# Substitutions in an antibody Fv against a Rhodobacterales SCP2 domain-containing protein

The target is an SCP2 domain-containing protein from Rhodobacterales, and the sequence here may be just one domain of it. The site combines a hydrophobic, mostly helical patch with a neighbouring loop and strand, and it includes several basic side chains.

Target sequence: MFTNLTRTAGPGSKVAAMAPLLDMKLMLSSDTDDVLVTIREGAVTQCTPGPHVMASYDTRLVATTEAWTEYLAAVPRPGYHDIFALLRAGSIRFEGNLLPMMQNLLYIKRLLASLRPEVTA

Starting Fv: VH: QVQLVQSGAEVKKPGASVKVSCKGSGYVFLFLTMHWVRQAPGQRLEWIGEIFPYDGDAKYNQKFKGRVTLTVDISASTAYMELSSLRSEDTAVYYCARQSVLSLGLLVPDIWGQGTLVTVSS VL: DVVMTQSPLSLPVTPGEPASISCRSSQSLVDSKGDTYLNWYLQKPGQSPQLLIYGVSNRFSGVPDRFSGSGSGTDFTLKISRVEAEDVGVYYCMQNLQDPQTFGQGTKVEIK

The predicted pose of the binder on its target:
């Protein structure tokens, strides 16, 4: 689900350019996956699938597989289009040290949205 | 350590307004809905409303229709509840409570402020 | 509005004995996904409410395992397996499925 971030947000990507000083570890969790996303200078350098034993991360985003699938649709339904809509509805949980995400909120939104399929005109 | 600290007790006359503050610390204020609940002497707890600090969207108990306004100051990590046209039956302890996602799909007020006594008397 | 009814309203107990508090809702607290929106709070003398149990049976962080919740649909129970002196106060059930969110009348637990 999330391992494609090395392609969509890797070195030289438009997403990486948005936060060129950001180093963090972001854990993305669904019903079946725990993917550790390593970010260096804004670029996703590695996605490490689970299972994890005592993995070190800064921020963890937890949602059901269904909620992630709806959010990551090419054109998400209203209520699934924004991680803060999910947050208010209780469909996503934020865990850990949230400061790096709060300071780079637009970057995080673009990073996650980069996984959405492109819409063919 | 997560903490909600409310403003001090207020004494008001009927027809006045009161504005109670609630400052959150030890968590990211922007991300968690704030609830307001009151408890009149000898009565059960009564939900007033909630506000989501990220967008300032508020929901209200219809019982307080038109008399209550919930606001936030994100830079101060502070929520406010203003109740207007006060009546003697509005005498109560007013609580703020933050809401957490304790389990996916289960939103619950988990941490409460110390309470603010508002007394309405002529 | 969903009406929450607690029984008993007063519960004197001897330390070390069990206690049981009933809560009934005027309508089902189960959503379309099967989640149940029933929570329990304790308000100790002179304190604000503190969360004990959420989603019927889940203990909140730091809550001793002598507290347990059960029930379904419209009928719910909070049990304390061995009451301790620190457990005195008023216990409230609360629903947050429908707005306005509503509380029971409270059950005052005190040491006799």
């Amino acid at each position: 689900m999330f391992t494609n971030l090395t392609r969509t947000a890797g070195p030289g990507s438009k997403v990486a350019a948005m936060a060129p000083l950001l180093d963090m570890k972001l854990m993305l969790s669904s019903d079946t996956d725990d993917v550790l996303v390593t970010i260096r200078e804004g670029a996703v350098t590695q996605c490490t699938p689970g299972p994890h034993v005592m993995a070190s991360y800064d921020t963890r985003l937890v949602a059901t597989t269904e909620a992630w699938t709806e959010y990551l649709a090419a054109v998400p339904r209203p209520g699934y289009h924004d991680i803060f809509a999910l947050l208010r509805a209780g469909s996503i949980r934020f865990e850990g040290n949230l400061l790096p995400m709060m300071q780079n909120l637009l970057y995080i939104k673009r990073l996650l949205a980069s996984l959405r399929p492109e819409v063919t005109a | 350590q997560v903490q909600l600290v409310q403003s001090g007790a207020e004494v008001k006359k009927p027809g006045a307004s009161v504005k109670v503050s609630c400052k959150g610390s030890g968590y990211v204020f922007l991300f968690l809905t704030m609830h307001w609940v009151r408890q009149a002497p000898g009565q059960r707890l009564e939900w007033i409303g909630e506000i989501f600090p990220y967008d300032g969207d508020a929901k209200y108990n219809q019982k307080f229709k038109g008399r209550v306004t919930l606001t936030v100051d994100i830079s101060a990590s502070t929520a406010y509840m203003e109740l207007s046209s006060l009546r003697s039956e509005d005498t109560a302890v007013y609580y703020c409570a933050r809401q957490s996602v304790l389990s996916l799909g289960l939103l619950v007020p988990d941490i409460w402020g110390q309470g603010t006594l508002v007394t309405v008397s002529s | 509005d969903v009406v929450m009814t607690q029984s008993p309203l007063s519960l004197p107990v001897t330390p070390g004995e069990p206690a049981s508090i009933s809560c009934r809702s005027s309508q089902s607290l189960v959503d379309s996904k099967g989640d149940t929106y029933l929570n329990w709070y304790l308000q100790k003398p002179g304190q604000s409410p503190q969360l004990l149990i959420y989603g019927v049976s889940n203990r909140f962080s730091g809550v001793p395992d002598r507290f347990s919740g059960s029930g379904s649909g419209t009928d719910f129970t909070l049990k304390i397996s061995r009451v301790e002196a620190e457990d005195v106060g008023v216990y409230y059930c609360m629903q947050n499925l429908q707005d306005p969110q509503t509380f029971g009348q409270g059950t005052k637990v005190e040491i006799k």

H: and L: mark the binder's heavy and light chains, and residues without a prefix belong to the target. Numbering is sequential along each chain and follows no antibody scheme. Every structure and every effect on binding here is a computed prediction, not a measurement.

In the starting model, H:Val28 and H:Phe31 of CDR-H1 cover the hydrophobic patch around Leu98 and Met102. CDR-H2 surrounds Arg88, which forms salt bridges with H:Glu50 and H:Asp57, while CDR-H3 follows the stretch from Ala89 to Arg93. Each candidate is made from, and compared with, the best design so far, called the parent.

## H:Leu104→Ile + H:Leu107→Phe

Computed binding goes down sharply with this pair of CDR-H3 substitutions, so the parent stays. In the parent, H:Leu104 rests against Ala63 and Ile92, and H:Leu107 lies over Ala89 and Gly90. The candidate cannot be placed reliably on the target.

Both new residues are hydrophobic, which points to shape as the problem: isoleucine branches closer to the backbone, and phenylalanine adds a rigid ring. Either or both could be responsible.

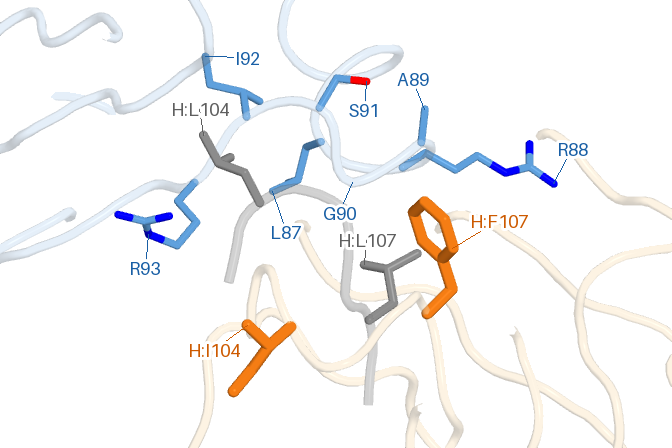
H:Leu104→Ile + H:Leu107→Phe beside Ala89, Gly90 and Ile92, with old side chains in gray, new ones in orange and target residues in blue. In every panel, a dashed line is a polar contact in that particular model; only those that persist from model to model count as bonds in the text.

## H:Leu104→Thr

The threonine candidate is a far poorer predicted binder and is dropped. It has no dependable bound model, so any explanation rests on the parent. Threonine is shorter and more polar than leucine, and it probably cannot supply the same nonpolar surface to Ala63 and Ile92.

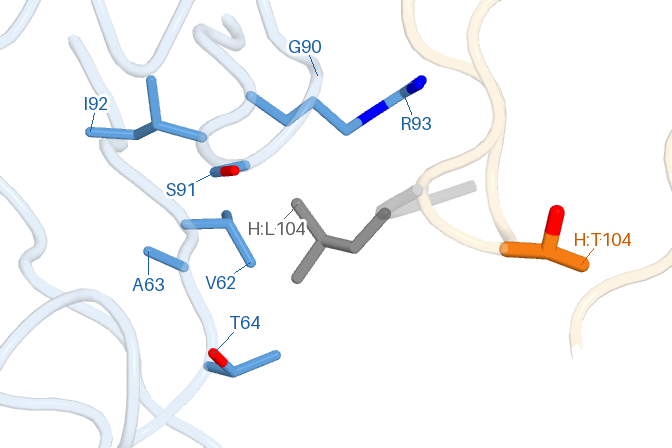
H:Leu104→Thr laid onto the parent's pose, near Val62, Ala63 and Ile92.

## H:Phe52→Ile + H:Tyr54→Val

Replacing both of these CDR-H2 aromatics is predicted to weaken binding greatly, and neither substitution is kept. In the parent, H:Phe52 lies against Arg88, while H:Tyr54 touches Phe84 and hydrogen bonds to Lys109.

How the candidate would sit is uncertain. Smaller aliphatic residues offer neither flat ring faces nor a hydroxyl, a plausible cause of the loss, although the pair cannot show which position matters more.

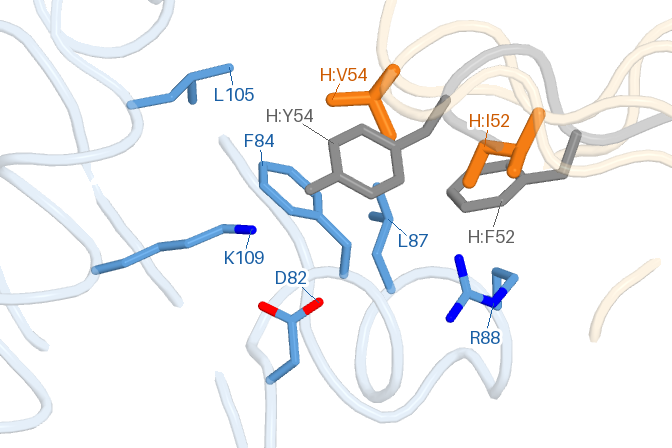
H:Phe52→Ile + H:Tyr54→Val with target residues including Phe84, Arg88 and Lys109.

## H:Leu102→Asp

Aspartate at this CDR-H3 position sends computed binding steeply down, leaving the parent in place. H:Leu102 makes a backbone hydrogen bond to Arg93, and no trustworthy pose emerges once it is replaced.

An acid near an arginine looks attractive, and a backbone bond can in principle survive a side-chain swap, so the contacts do not explain this well. Aspartate may change the loop's conformation or be costly to strip of water.

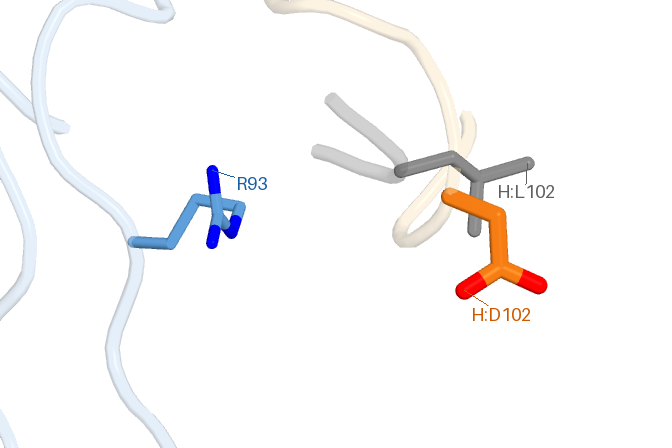
H:Leu102→Asp shown with the target's Arg93.

## H:Phe52→Leu

Leucine here makes a much poorer predicted binder, which is set aside. The parent's ring lies against Arg88, whereas the candidate's placement is unresolved. Because leucine is also nonpolar, hydrophobicity alone seems insufficient. An aromatic face can stack with an arginine's guanidinium group, and that may be what is missing.

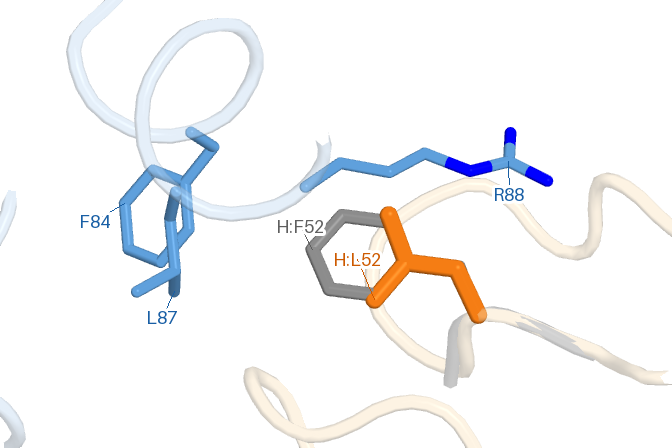
H:Phe52→Leu superimposed on the parent's pose, with Phe84, Leu87 and Arg88.

## H:Phe52→Gln

Glutamine is predicted to weaken binding severely and is not carried forward. There is no reliable complex from which to read new contacts. Its amide could hydrogen bond to an arginine, but a flexible polar side chain is apparently no replacement for the ring beside Arg88.

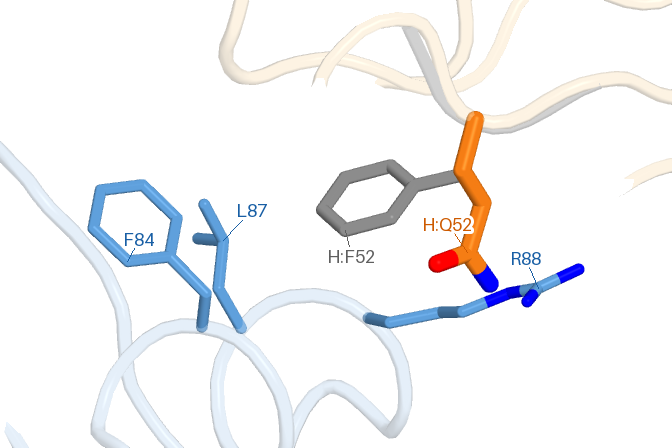
H:Phe52→Gln laid onto the parent's pose, next to Phe84, Leu87 and Arg88.

## H:Leu104→Asn

Computed binding falls a long way with asparagine, and the parent is unchanged. The leucine's contacts with Ala63 and Ile92 give way to a model too uncertain to interpret. Asparagine roughly shares leucine's branching but is polar, so together with threonine it suggests that this spot needs a nonpolar side chain.

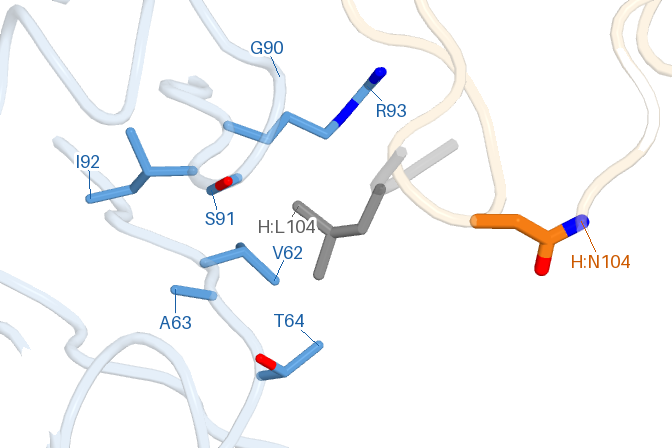
H:Leu104→Asn overlaid on the parent's pose, near Val62, Ala63 and Ile92.

## L:Asp35→Lys

This charge reversal in CDR-L1 is predicted to strengthen binding, and the candidate becomes the parent. Neither aspartate nor lysine keeps a consistent contact with the target, so direct interactions do not account for the gain. Longer-range electrostatics or an effect on neighbouring binder loops is possible.

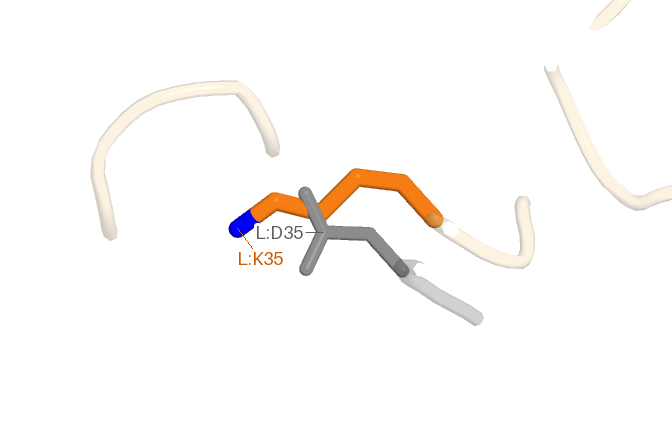
L:Asp35→Lys, with no target residue close enough to be drawn.

## H:Tyr54→Val

With valine at this position, computed binding goes down, so tyrosine stays. Valine still reaches Phe84 but cannot hydrogen bond to Lys109. Relative to the parent, H:Phe31 gains contact with Met101 and H:Phe52 with Leu87, without making up the difference.

The lost bond and smaller surface are the likely costs. The drop is milder than when H:Phe52→Ile accompanies this substitution, hinting that position H:52 contributes to that larger loss, though the parents differ.

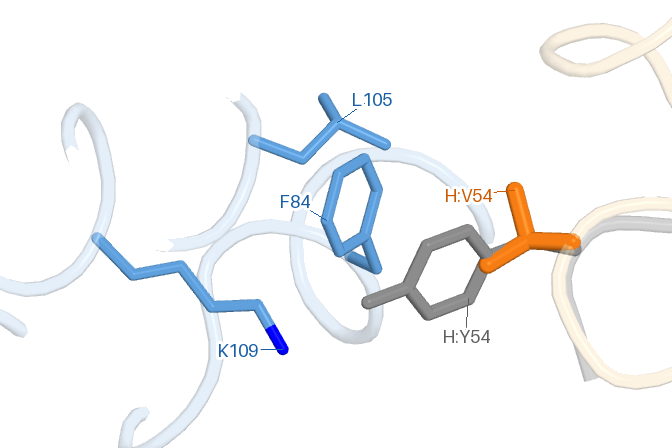
H:Tyr54→Val with Phe84, Leu105 and Lys109.

## H:Ser103→Glu

Predicted binding is essentially unchanged by this CDR-H3 substitution, and the parent is retained. Serine only grazes Arg93, and glutamate makes no lasting target contact. Placing an acid near an arginine does not guarantee a salt bridge, since the side chain may simply stay in solvent.

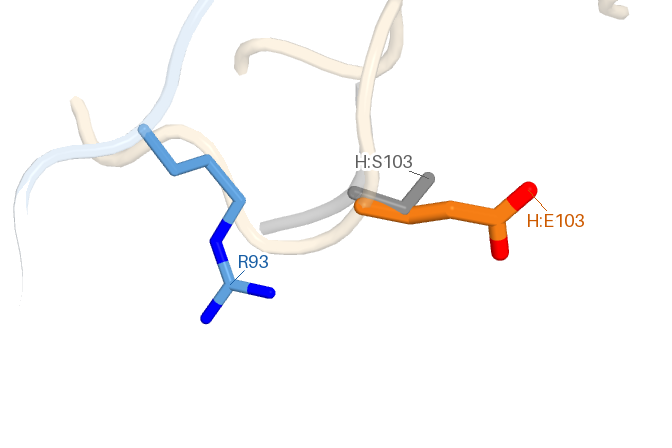
H:Ser103→Glu beside the target's Arg93.

## H:Leu32→Tyr

Tyrosine in this CDR-H1 position gives a better predicted binder, which becomes the parent and also carries L:Lys35. Leucine has no persistent target contact, while tyrosine brushes Leu98. Next door, H:Phe31 loses its contact with Leu87.

The larger ring may extend coverage of the hydrophobic patch or help settle the loop, but so light a touch is a partial explanation at best.

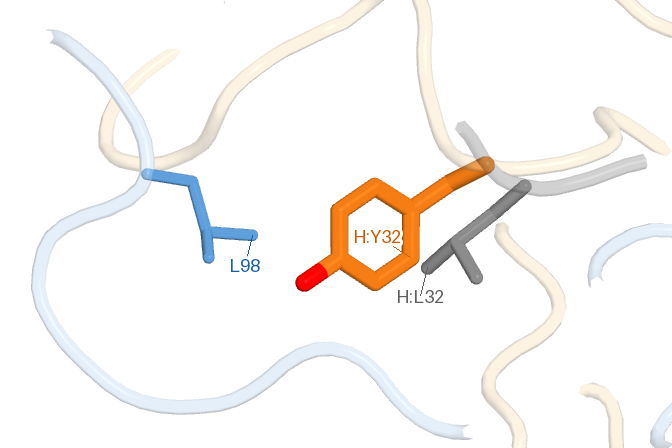
H:Leu32→Tyr shown with the target's Leu98.

## H:Phe52→Pro

Proline brings a large fall in computed binding and is discarded. In the current parent, H:Phe52 contacts Phe84 and Leu87 as well as Arg88, while the candidate has no well-defined bound position. Proline removes the aromatic ring and restricts the backbone, so it could disturb both the packing and the shape of CDR-H2.

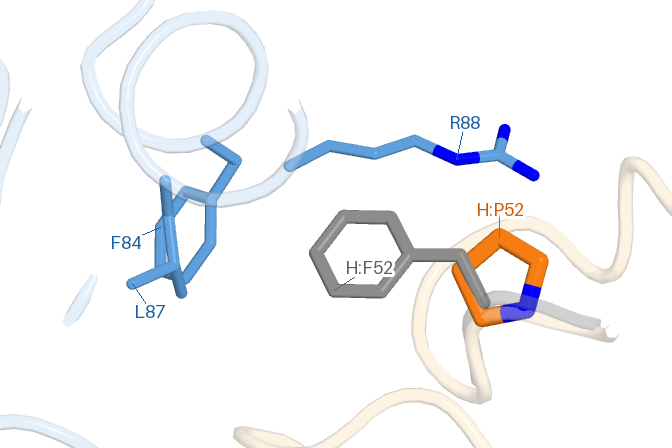
H:Phe52→Pro placed on the parent's pose, with Phe84, Leu87 and Arg88.

## H:Phe52→Tyr

Adding a hydroxyl to this ring is predicted to weaken binding greatly, so phenylalanine remains. Tyrosine still lies against Phe84 and Arg88, and it adds a hydrogen bond to the Phe84 backbone. However, it gives up Leu87, which H:Phe31 picks up, and H:Asp57 loses a backbone hydrogen bond to Arg88.

Accommodating the hydroxyl probably shifts a closely fitted arrangement around the arginine. A new hydrogen bond can cost more than it returns if its neighbours must move.

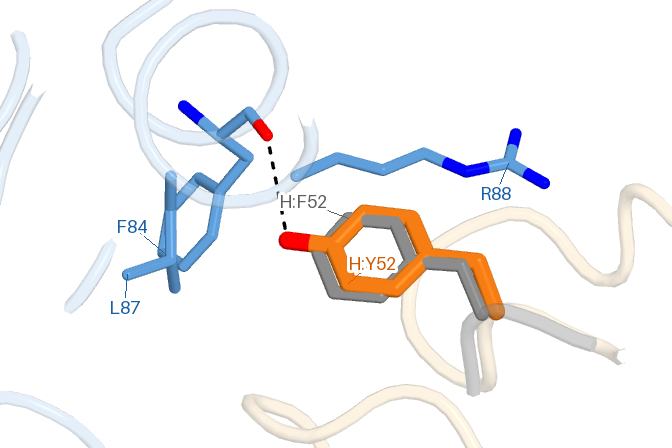
H:Phe52→Tyr among Phe84, Leu87 and Arg88.

## H:Ser103→Glu + L:Tyr37→Lys

Computed binding goes up with this pair, and both substitutions join the parent. The serine's faint contact with Arg93 disappears, and glutamate finds no stable partner on the target. Position L:37, in CDR-L1, has none as either tyrosine or lysine.

The contacts therefore leave the gain unexplained. H:Ser103→Glu alone is about neutral in an earlier parent, which suggests a role for the lysine or the combination, but L:Tyr37→Lys is not tested by itself.

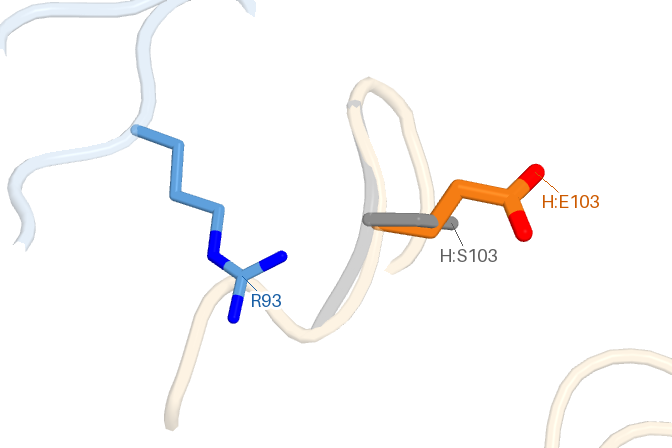
The H:Ser103→Glu substitution of this pair, shown with Arg93.

## H:Leu104→Asp

The aspartate candidate is a much poorer predicted binder and is not kept. The parent's leucine nestles against Val62, Ala63 and Ile92, and aspartate holds on to none of them. Backbone hydrogen bonds from H:Val101 to Arg93 and from H:Gly105 to Gly90 also vanish, although H:Phe31 regains Leu87.

This suggests that the leucine anchors CDR-H3, holding the nearby backbone where it can bond to the target. That reading also fits the losses with threonine and asparagine.

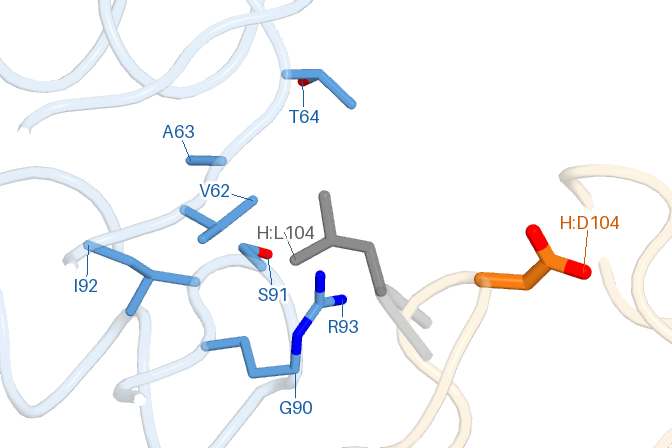
H:Leu104→Asp with Val62, Ala63, Gly90, Ile92 and Arg93.

## H:Phe31→Ile + H:Tyr54→Asp

Together these substitutions are predicted to weaken binding by a wide margin, and the parent stands. Isoleucine keeps the phenylalanine's contacts with Phe84, Phe94 and Met102 and adds Leu87, but it loses Leu98 and Leu105. Aspartate still touches Phe84 but lacks the tyrosine's hydrogen bond to Lys109.

Nearby, H:Asp55 gains a salt bridge to Arg88 while H:Glu50 loses its own, and H:Phe52 parts from Phe84 and Leu87. Removing both rings seems to rearrange the centre of the interface, though the effect cannot be assigned to either substitution.

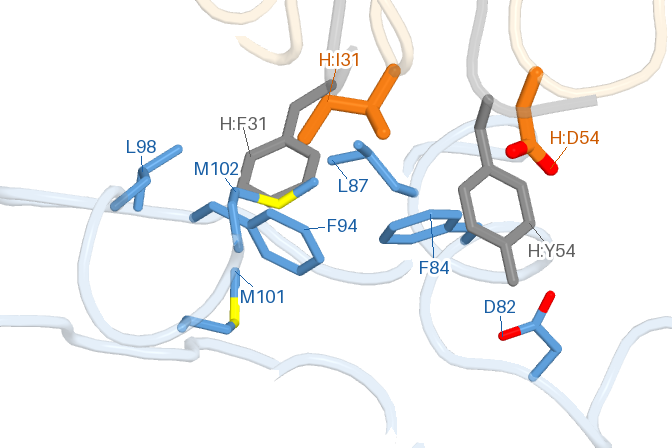
H:Phe31→Ile + H:Tyr54→Asp with Phe84, Leu87, Phe94, Leu98 and Met102.

## The resulting design

The best design overall carries H:Leu32→Tyr + H:Ser103→Glu + L:Asp35→Lys + L:Tyr37→Lys. It is a far better predicted binder than the start, and its interface is modelled with confidence.

Final Fv: VH: QVQLVQSGAEVKKPGASVKVSCKGSGYVFLFYTMHWVRQAPGQRLEWIGEIFPYDGDAKYNQKFKGRVTLTVDISASTAYMELSSLRSEDTAVYYCARQSVLELGLLVPDIWGQGTLVTVSS VL: DVVMTQSPLSLPVTPGEPASISCRSSQSLVDSKGKTKLNWYLQKPGQSPQLLIYGVSNRFSGVPDRFSGSGSGTDFTLKISRVEAEDVGVYYCMQNLQDPQTFGQGTKVEIK

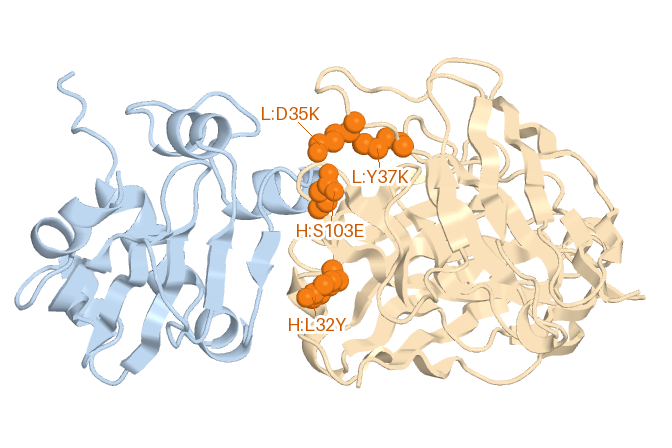
The whole final complex, with the target in pale blue, the binder in pale orange and side chains that differ from the start as orange spheres.

## What this target wants from a binder

The predictions favor hydrophobic and aromatic coverage of the helical patch. H:Val28 meets Leu98 and Met102, H:Phe31 spans Phe84, Phe94, Leu98, Met102 and Leu105, and H:Tyr54 offers a ring to Phe84 and a hydrogen bond to Lys109. At Arg88, the favored arrangement is phenylalanine at H:52 with salt bridges from H:Glu50 and H:Asp57, although those acids are never varied.

Along the loop and strand, the models favor leucine at H:104 against Val62, Ala63 and Ile92, with backbone hydrogen bonds from H:Val101, H:Leu102 and H:Gly105. H:Leu107 covers Ala89 and Gly90, but like H:Phe31 it is only changed as part of a pair, so its own requirements are less certain.

The predicted gains come from positions with little or no direct contact: tyrosine at H:32, lysine at L:35, and lysine at L:37 together with glutamate at H:103. To preserve computed binding, avoid polar or charged residues at H:104, aspartate at H:102, a small side chain at H:54, and replacements for H:Phe52, even one as similar as tyrosine.